Substitutions in an antibody Fv against a Chlorobaculum protein

The target is the polymerase nucleotidyl transferase domain-containing protein from Chlorobaculum, its residues written without a prefix: MNIEDHLDKLNEACKRFNIRRLYLVGSFASGKNTEKSDVDFLVSFNDLSTDGIADRYFGFLDFLKEELHEDVDLIEESAIKNPFFRNSINRNRKLIYG

The starting Fv has heavy (H:) and light (L:) chains, each numbered sequentially: VH: DVQLVESGGGLVQPGGSLRLSCTVSGITISDELMTWVRQAPGKGLEYIGYIVGSGRTGYADSVKGRFTISKDTSKNTVYLQMNSLRAEDTAVYYCARYELFNYLFDLWGQGTLVTVSS VL: DIQMTQSPSTLSASVGDRVTITCQSSQNIFRGGAVSWYQQKPGKAPKLLIYWAIVLQSGVPSRFSGSGSGTEFTLTISSLQPDDFATYYCAGGRFSALWTFGQGTKLEIK

Backbone model:
């Protein structure tokens, strides 16, 4: 899977789901991915405090799985409570939208 | 105080059906991510599935196609419809609130026992 | 699917001991930060101890701690108390609510 082939649809979906920023992170961002790797994203949503955020999260997650045909993880940036994980995730992130 | 109370457990024959309820007080389930988790006697915890505000659901492979999660927001209640029951479905069934973005189960009910036996 | 494997399955220890329980994921998973730990006593629902691998839940004694990253995560009890004899579960998996619990570690008094 090559993320560059999906950028137009990813950007369109980010507008539809009211995404503020989207990063590719993890092994796909660093180029160390294998056949078994999940595709990992770090997301921030506009208006996190409104009702329906879980539906937006899972709706966007379903879009990613369908578009990429891969196992996907989607982490919300502002919710991360582990500073070691936050530092690790930010080391090789690649901006997709925002 | 927030309470989650499961009900509807009991004895059922293999191939049978049963519907469990999780009645919630102290919070409104319309915006919550609610889950079912089961525990066979003497065994560990097994995640079953979830429901979110819009009615979107997801299921573990072990129950997919046989179990359905639904809700009635007017009754503040989550349901687990179990069909084509098997002996290995014998367990205590818990409902639990999943706190999205912290990825944890912070509120649990007391559980209800389902026994599948001839 | 990602499997979470705990070790040991059963641990015998005395009051005052330092104990460590390990949870191993089947893959090097990005979400190592989203591992959580639960305590369960017989006839009771599980109780959350640790989330984000290292964050102590409010009301949980400070003798509990979590650590780990990548594929290996640990729960440590620095000085075992009588109330700590229970079964412990880790949980992890995809952030998409497709969670896997470890099989459990029963901590018994010796």
């Amino acid at each position: 899977m090559n993320i560059e082939d999906h950028l137009d649809k990813l950007n369109e979906a980010c507008k539809r789901f009211n995404i503020r920023r989207l990063y590719l992170v993890g092994s796909f961002a660093s180029g160390k991915n294998t056949e078994k790797s999940d595709v990992d994203f770090l997301v921030s949503f506009n208006d996190l405090s409104t009702d329906g955020i879980a539906d937006r999260y899972f709706g966007f997650l379903d879009f990613l799985k369908e578009e990429l045909h891969e196992d996907v993880d989607l982490i919300e940036e502002s919710a991360i409570k582990n500073p070691f994980f936050r530092n690790s995730i930010n080391r090789n992130r690649k901006l997709i939208y925002g | 105080d927030v309470q989650l109370v499961e009900s509807g457990g009991g004895l059922v024959q293999p191939g049978g059906s049963l519907r469990l309820s999780c009645t919630v007080s102290g919070i409104t389930i319309s915006d919550e991510l609610m889950t079912w988790v089961r525990q066979a006697p003497g065994k560990g915890l097994e995640y079953i599935g979830y429901i979110v505000g819009s009615g979107r659901t997801g299921y573990a492979d072990s129950v997919k196609g046989r179990f359905t999660i639904s809700k009635d927001t007017s009754k503040n209640t989550v349901y687990l419809q179990m069909n084509s029951l098997r002996a290995e479905d014998t367990a205590v069934y818990y409902c639990a609130r999943y706190e999205l973005f912290n990825y944890l189960f912070d509120l649990w009910g007391q559980g209800t026992l389902v026994t599948v036996s001839s | 699917d990602i499997q979470m494997t705990q070790s040991p399955s059963t641990l015998s220890a005395s009051v005052g001991d330092r104990v460590t329980i390990t949870c191993q994921s089947s893959q090097n998973i990005f979400r190592g930060g989203a591992v959580s730990w639960y305590q369960q006593k017989p006839g009771k629902a599980p109780k959350l101890l640790i989330y984000w691998a290292i964050v102590l839940q409010s009301g949980v004694p400070s003798r509990f701690s979590g650590s780990g990253s990548g594929t290996e995560f640990t729960l440590t009890i620095s000085s075992l108390q009588p109330d700590d004899f229970a079964t412990y579960y880790c949980a992890g998996g995809r952030f998409s609510a497709l969670w896997t619990f470890g099989q459990g570690t029963k901590l018994e008094i010796k």

Every structure and outcome here is a computed prediction, and none has been measured in a laboratory.

Problem 1. How does H:D31S + H:F101Y + L:V55W + L:F95W compare with the starting Fv, the initial working design?

Solution. It ranks far lower. In CDR-H3, H:F101 lies against I53, Y57, E76 and A79; tyrosine bonds to the L48 backbone but keeps only I53 of these. In CDR-L3, L:W95 moves onto F58, giving up backbone hydrogen bonds to Y57 and D73. These losses probably outweigh H:S31 removing a negative charge near D51 and L:W55 bonding to the K81 backbone.

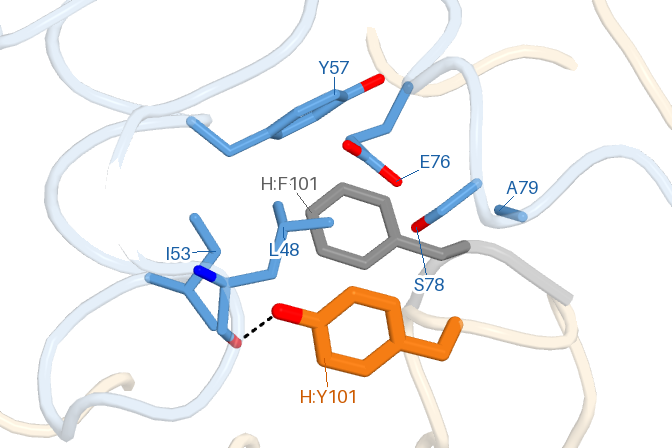
H:F101Y, old side chain gray and new orange, with target residues L48, I53, Y57, E76 and A79 in blue. Only one of the repeated predictions is pictured each time, with dashes for its possible hydrogen bonds; the discussion ignores those that don't recur across predictions.

Problem 2. What does H:G53R + H:S54T, in CDR-H2, do?

Solution. The rank is about the same, and the working design stays. Where glycine only grazes D55, H:R53 reaches D51 for a salt bridge. H:T54 keeps serine's hydrogen bonds to D55 and adds packing. Meanwhile L:F95 trades its packing against D73 and I75 for F58, which may offset the gains.

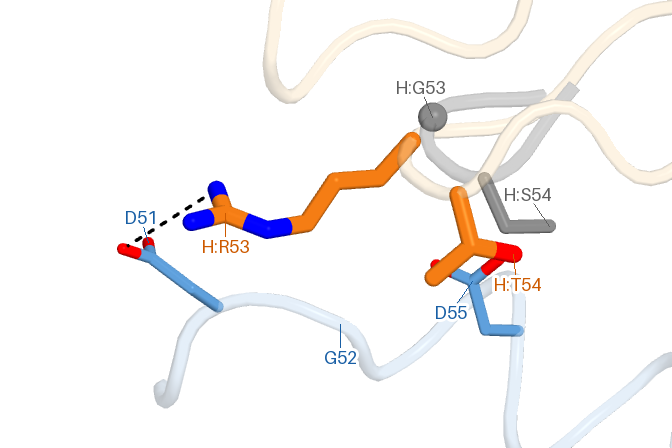
H:G53R + H:S54T beside target residues D51, G52 and D55.

Problem 3. How does H:V52H + L:G33I + L:W52N + L:V55Q fare?

Solution. It ranks far lower and is dropped. In CDR-L2, the broad ring of L:W52 covers A79, I80, K81, N82 and F85, whereas asparagine only bonds to the A79 backbone. H:H52 and L:Q55 keep their predecessors' partners, and L:I33 hardly reaches the target, so the lost tryptophan contacts are the likeliest cause.

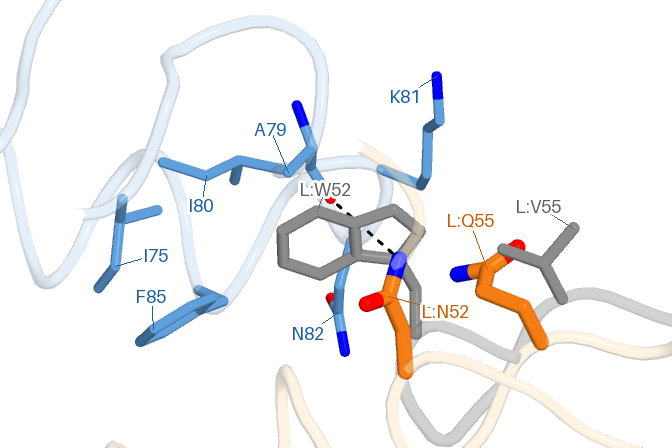
L:W52N + L:V55Q with target residues A79 to N82 and F85.

Problem 4. What follows from L:I54V + L:S96V, in CDR-L2 and CDR-L3?

Solution. The rank barely moves, and neither is kept. Shortening L:I54 preserves contact with N82 but releases F84, while L:V96 meets F58, which serine only brushes. One hydrophobic contact seems to replace another, although hydrogen bonds to K81 and D73 also disappear elsewhere.

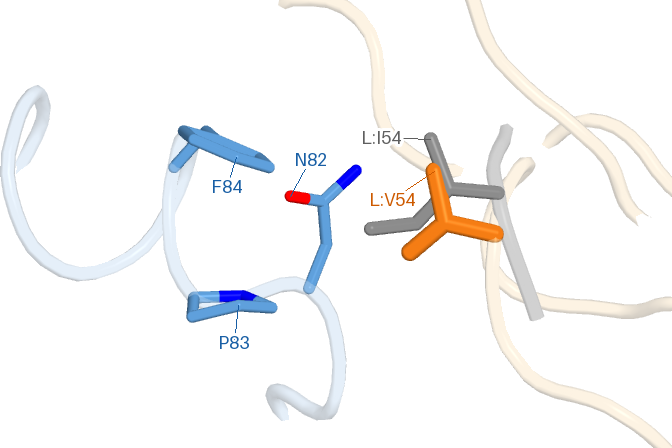
L:I54V near target residues N82, P83 and F84.

Problem 5. Where does H:F101Y + L:F30L rank?

Solution. It is about level with the working design, which stands. H:Y101 again keeps only I53 among its packing partners, but its backbone bonds to K81, and H:Y103 picks up E76 and A79, perhaps compensating. In CDR-L1, the smaller L:L30 retains D40, I75 and F85 while losing V25 and I89.

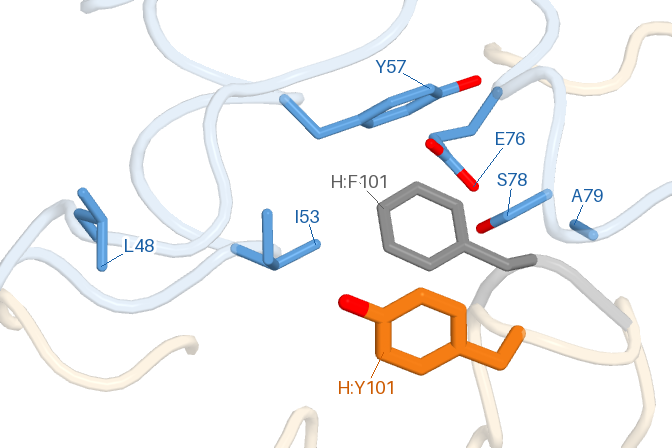
H:F101Y among target residues I53, Y57, E76 and A79.

Problem 6. What is the effect of H:L33N + H:Y50H + H:R56K + L:S96I?

Solution. This trial ranks lower. H:L33, H:Y50 and H:R56 all rest against F58, an aromatic residue on a target helix, and each replacement loses that packing, although lysine preserves the D62 salt bridge. L:I96 gains F58, apparently too little to replace the heavy chain's cover over the ring.

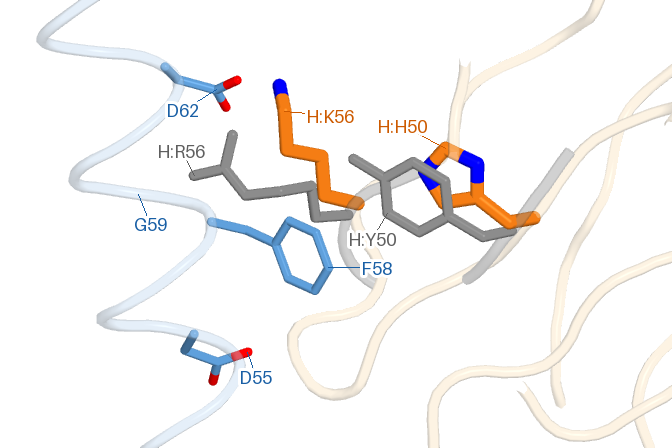
H:Y50H + H:R56K facing target residues D55, F58 and D62.

Problem 7. How does H:S54V + L:F30L compare?

Solution. It ranks higher and becomes the working design. H:V54 exchanges serine's side-chain hydrogen bond to D55 for packing and keeps the backbone bond, so the hydroxyl appears dispensable. L:L30 again touches D40, I75 and F85. Its earlier neutral showing points toward valine as the source of the gain, but neither substitution is tested alone.

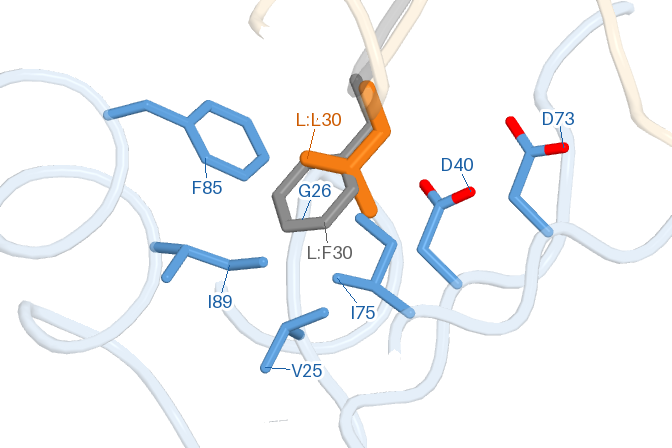
L:F30L among target residues V25, D40, I75, F85 and I89.

Problem 8. What happens with H:F101Y + H:Y103K, both in CDR-H3?

Solution. The pair ranks lower. H:Y101 holds Y57 and E76 but exchanges I53 for A79. H:K103 replaces a loosely engaged tyrosine and forms a salt bridge with D73, while L:R94 loses its bridge to D71. The new charge pair may simply offset the old, leaving the loss of hydrophobic I53 unpaid.

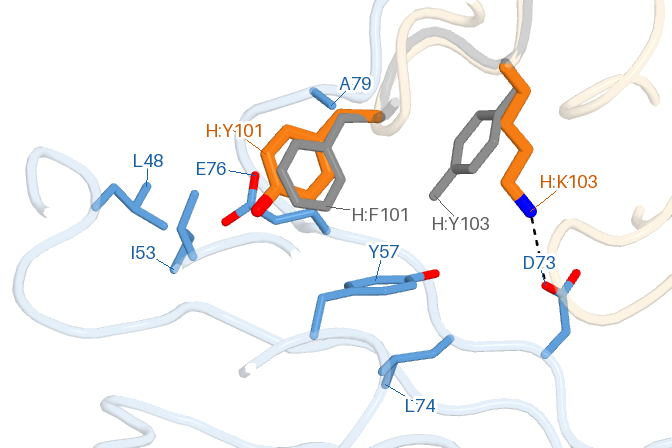
H:F101Y + H:Y103K with target residues I53, Y57, D73, E76 and A79.

Problem 9. How does H:F101I + L:S96A fare?

Solution. It ranks lower. Isoleucine reaches only A79, abandoning the ring's contacts with I53, Y57 and E76. L:A96 settles against Y57 and F58, but L:R94 slips off D73. Hydrophobicity alone seems insufficient in place of H:F101, where length and shape probably matter too.

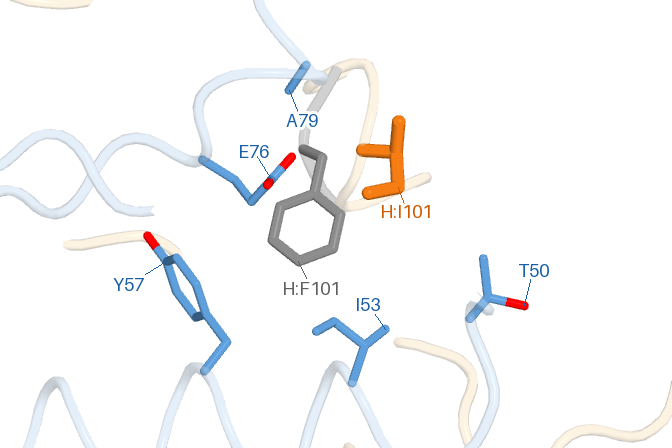
H:F101I beside target residues I53, Y57, E76 and A79.

Problem 10. What does H:F101P + H:Y103L do?

Solution. The result ranks far lower. Proline loses phenylalanine's packing and merely skims A79, while H:L103 finds no lasting partner. Nothing replaces the missing contacts, and proline's constrained backbone may also distort CDR-H3.

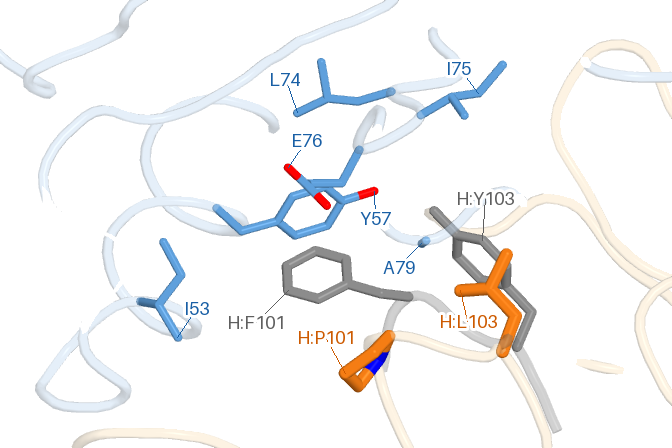
H:F101P + H:Y103L with target residues I53, Y57, L74, E76 and A79.

Problem 11. Where does H:D31Y + H:R56K, in CDR-H1 and CDR-H2, rank?

Solution. Roughly level, so neither is adopted. H:Y31 removes a negative charge near D55 and leans on D51. H:K56 keeps both F58 and the D62 salt bridge, without arginine's closeness to the positive K65. Easing two repulsions looks helpful, and the contacts do not explain why no gain follows.

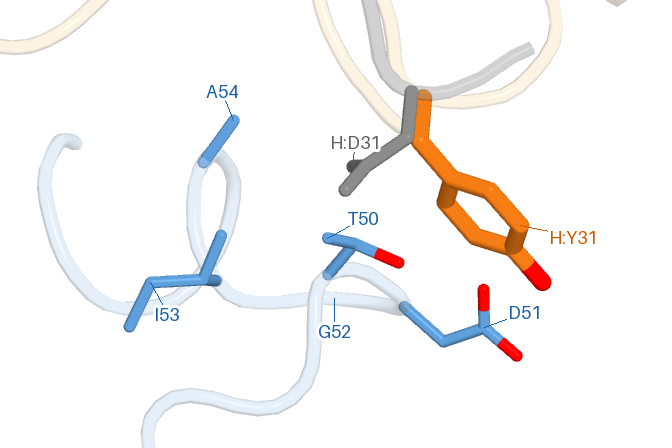
H:D31Y alongside target residues T50 to A54.

Problem 12. What comes of H:D31Y + H:V54P + H:F101P + L:R94S?

Solution. This trial ranks far lower. H:P54 has no amide hydrogen and loses the backbone bond to D55. H:P101 again vacates I53, Y57 and E76, and in CDR-L3, L:S94 forfeits arginine's salt bridges to D38 and D71. Any of these could outweigh the packing of H:Y31 against D51 and G52.

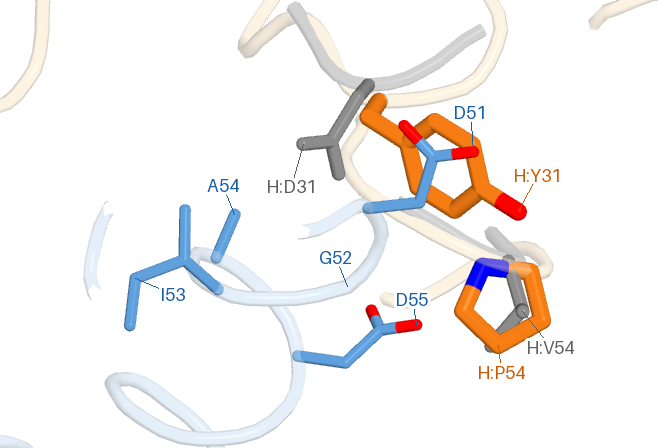
H:D31Y + H:V54P alongside target residues D51 to D55.

Problem 13. How does H:L100M + H:N102K, in CDR-H3, compare?

Solution. It ranks much the same, leaving the working design unchanged. Methionine, hydrophobic like leucine, covers the same A54, Y57 and F58. H:N102 only brushes A79 and K81, and lysine makes no stable contact, so little seems to be at stake there.

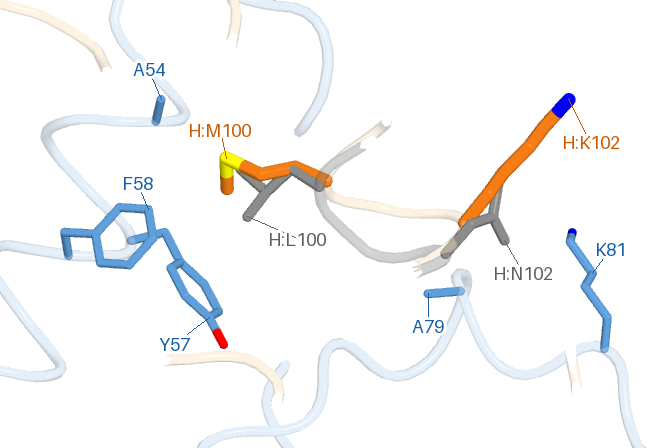
H:L100M + H:N102K with target residues A54, Y57, F58, A79 and K81.

Problem 14. What is the effect of H:V54Y + L:F95W?

Solution. There is no clear change in rank, and neither is kept. H:Y54 preserves valine's backbone bond and packing with D55. L:F95 lies against Y57 and F58 in the working design, whereas tryptophan only grazes K65 and D73. That suggests the phenylalanine's packing contributes little, unless the new tyrosine compensates.

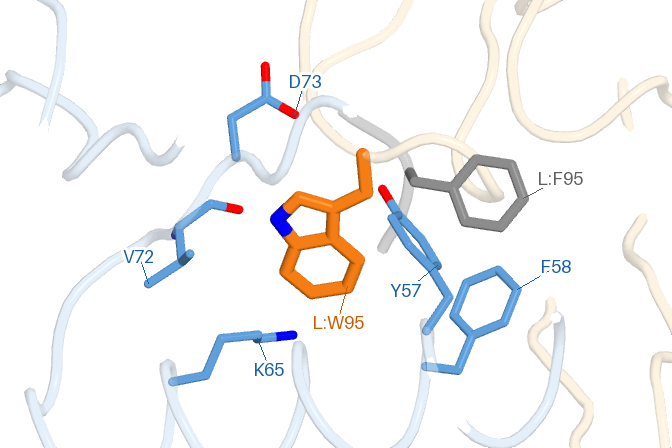
L:F95W near target residues Y57, F58, K65 and D73.

Problem 15. How does H:Y103R + L:G32S + L:G33N + L:F95S fare?

Solution. It ranks higher, and all four enter the working design. L:S95 replaces aromatic packing with hydrogen bonds to Y57, D73 and the L74 backbone, and fits against L61. H:R103 adds a salt bridge to D73 and its own bond to the L74 backbone. In CDR-L1, L:S32 meets I75 and L:N33 meets F85, where the glycines made scant contact. Polar partners for the strand carrying D73 and L74 plausibly explain the gain, though no substitution is isolated.

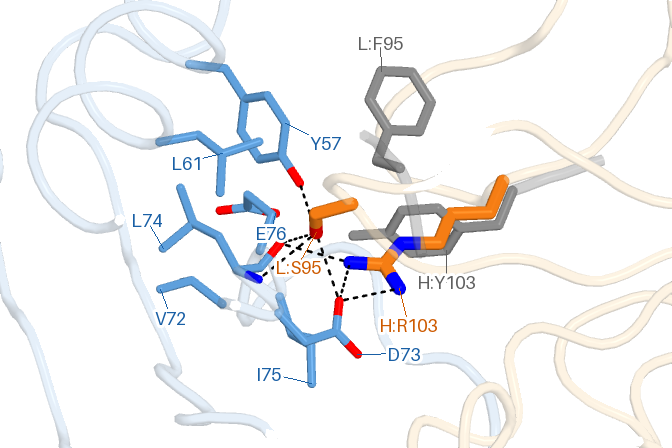
H:Y103R + L:F95S with target residues Y57, L61, D73 and L74.

Problem 16. What happens with H:L100M + L:W52Q?

Solution. The pair ranks higher and is carried forward. H:M100 keeps leucine's partners. L:Q52 sheds much of tryptophan's packing but stays against K81 and bonds to the backbones of A79, K81 and N82. Glutamine is the likelier contributor, since methionine appeared in a neutral trial. Its extra methylene may let it reach loop backbone that the asparagine of trial 3 misses.

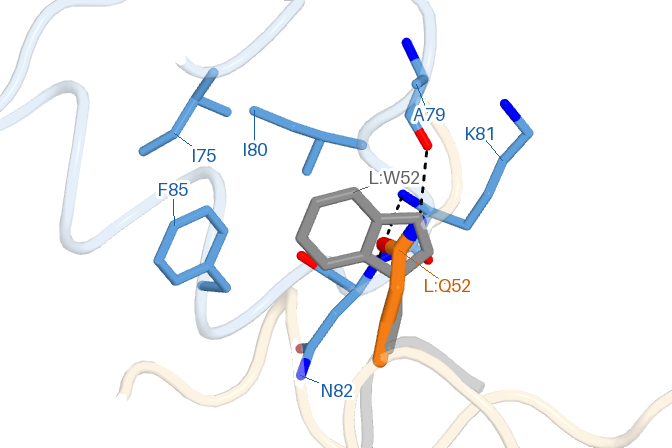
L:W52Q with target residues A79 to N82 and F85.

Problem 17. Where does H:F101L + L:R31L + L:A53L + L:S95F rank?

Solution. Lower than the working design. Restoring L:F95 exchanges serine's hydrogen bonds for packing against Y57 and F58. L:L31 gains I75 and I89 but sacrifices arginine's salt bridge to D40, and H:L101 loses I53. L:L53, like alanine, scarcely meets N82. The lost polar bonds and the missing ring may share the blame.

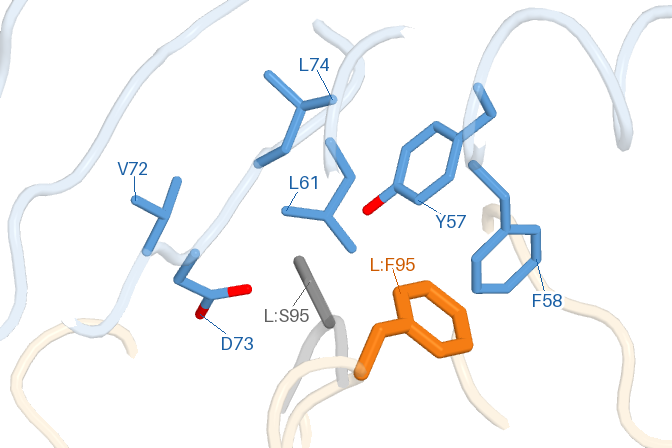
L:S95F among target residues Y57, F58, L61, D73 and L74.

Problem 18. What does L:S32N + L:N33K, in CDR-L1, do?

Solution. It ranks lower and is set aside. L:S32 now only skims N82 and F85, and asparagine loses even that, while L:K33 still rests on F85. Such small contact changes do not explain the drop.

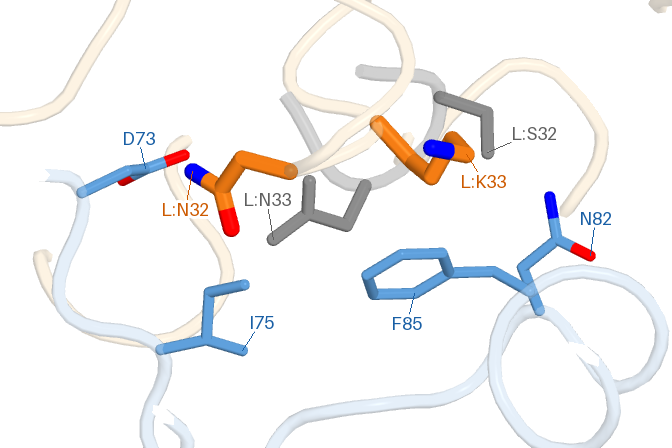
L:S32N + L:N33K near target residues D73, I75, N82 and F85.

The best design comes from trial 16 and ranks far higher than the start. It carries H:S54V + H:L100M + H:Y103R + L:F30L + L:G32S + L:G33N + L:W52Q + L:F95S, and its interface is predicted with confidence.

Its sequence is: VH: DVQLVESGGGLVQPGGSLRLSCTVSGITISDELMTWVRQAPGKGLEYIGYIVGVGRTGYADSVKGRFTISKDTSKNTVYLQMNSLRAEDTAVYYCARYEMFNRLFDLWGQGTLVTVSS VL: DIQMTQSPSTLSASVGDRVTITCQSSQNILRSNAVSWYQQKPGKAPKLLIYQAIVLQSGVPSRFSGSGSGTEFTLTISSLQPDDFATYYCAGGRSSALWTFGQGTKLEIK

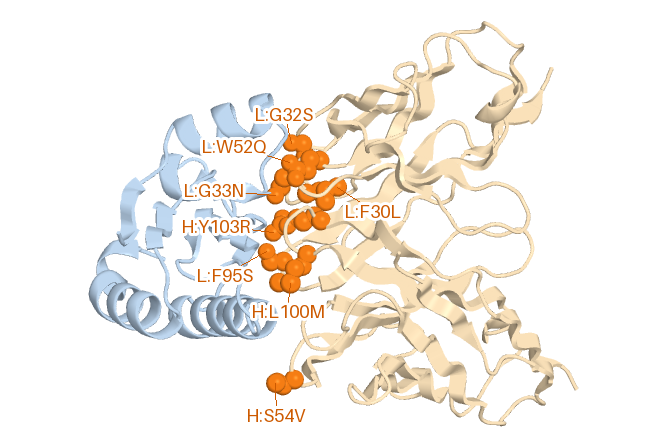
The final complex, target pale blue and binder pale orange, with side chains that differ from the start as orange spheres.

Against the helix bearing I53, A54, Y57 and F58, the predictions favor hydrophobic cover from H:L33, H:V52, H:F101 and either H:M100 or H:L100. Beside it, they favor a backbone hydrogen bond from H:V54 to D55, and a positive side chain such as H:R56 that pairs with D62 while lying against F58.

Elsewhere the predictions favor polar groups of suitable length: small L:S95 and long, positive H:R103 at D73 and L74, and L:Q52 along the backbone from A79 to N82. L:R31 and L:R94 pair with the acidic D40 and D38, while L:N33, L:I54 and L:V55 cover F85, F84 and K81.

Because the substitutions come in groups, the warnings are inferences. The predictions disfavor replacing H:F101, especially with proline, uncovering F58, using a shorter amide in place of L:Q52, returning a bulky ring in place of L:S95, and removing the light chain's salt bridges.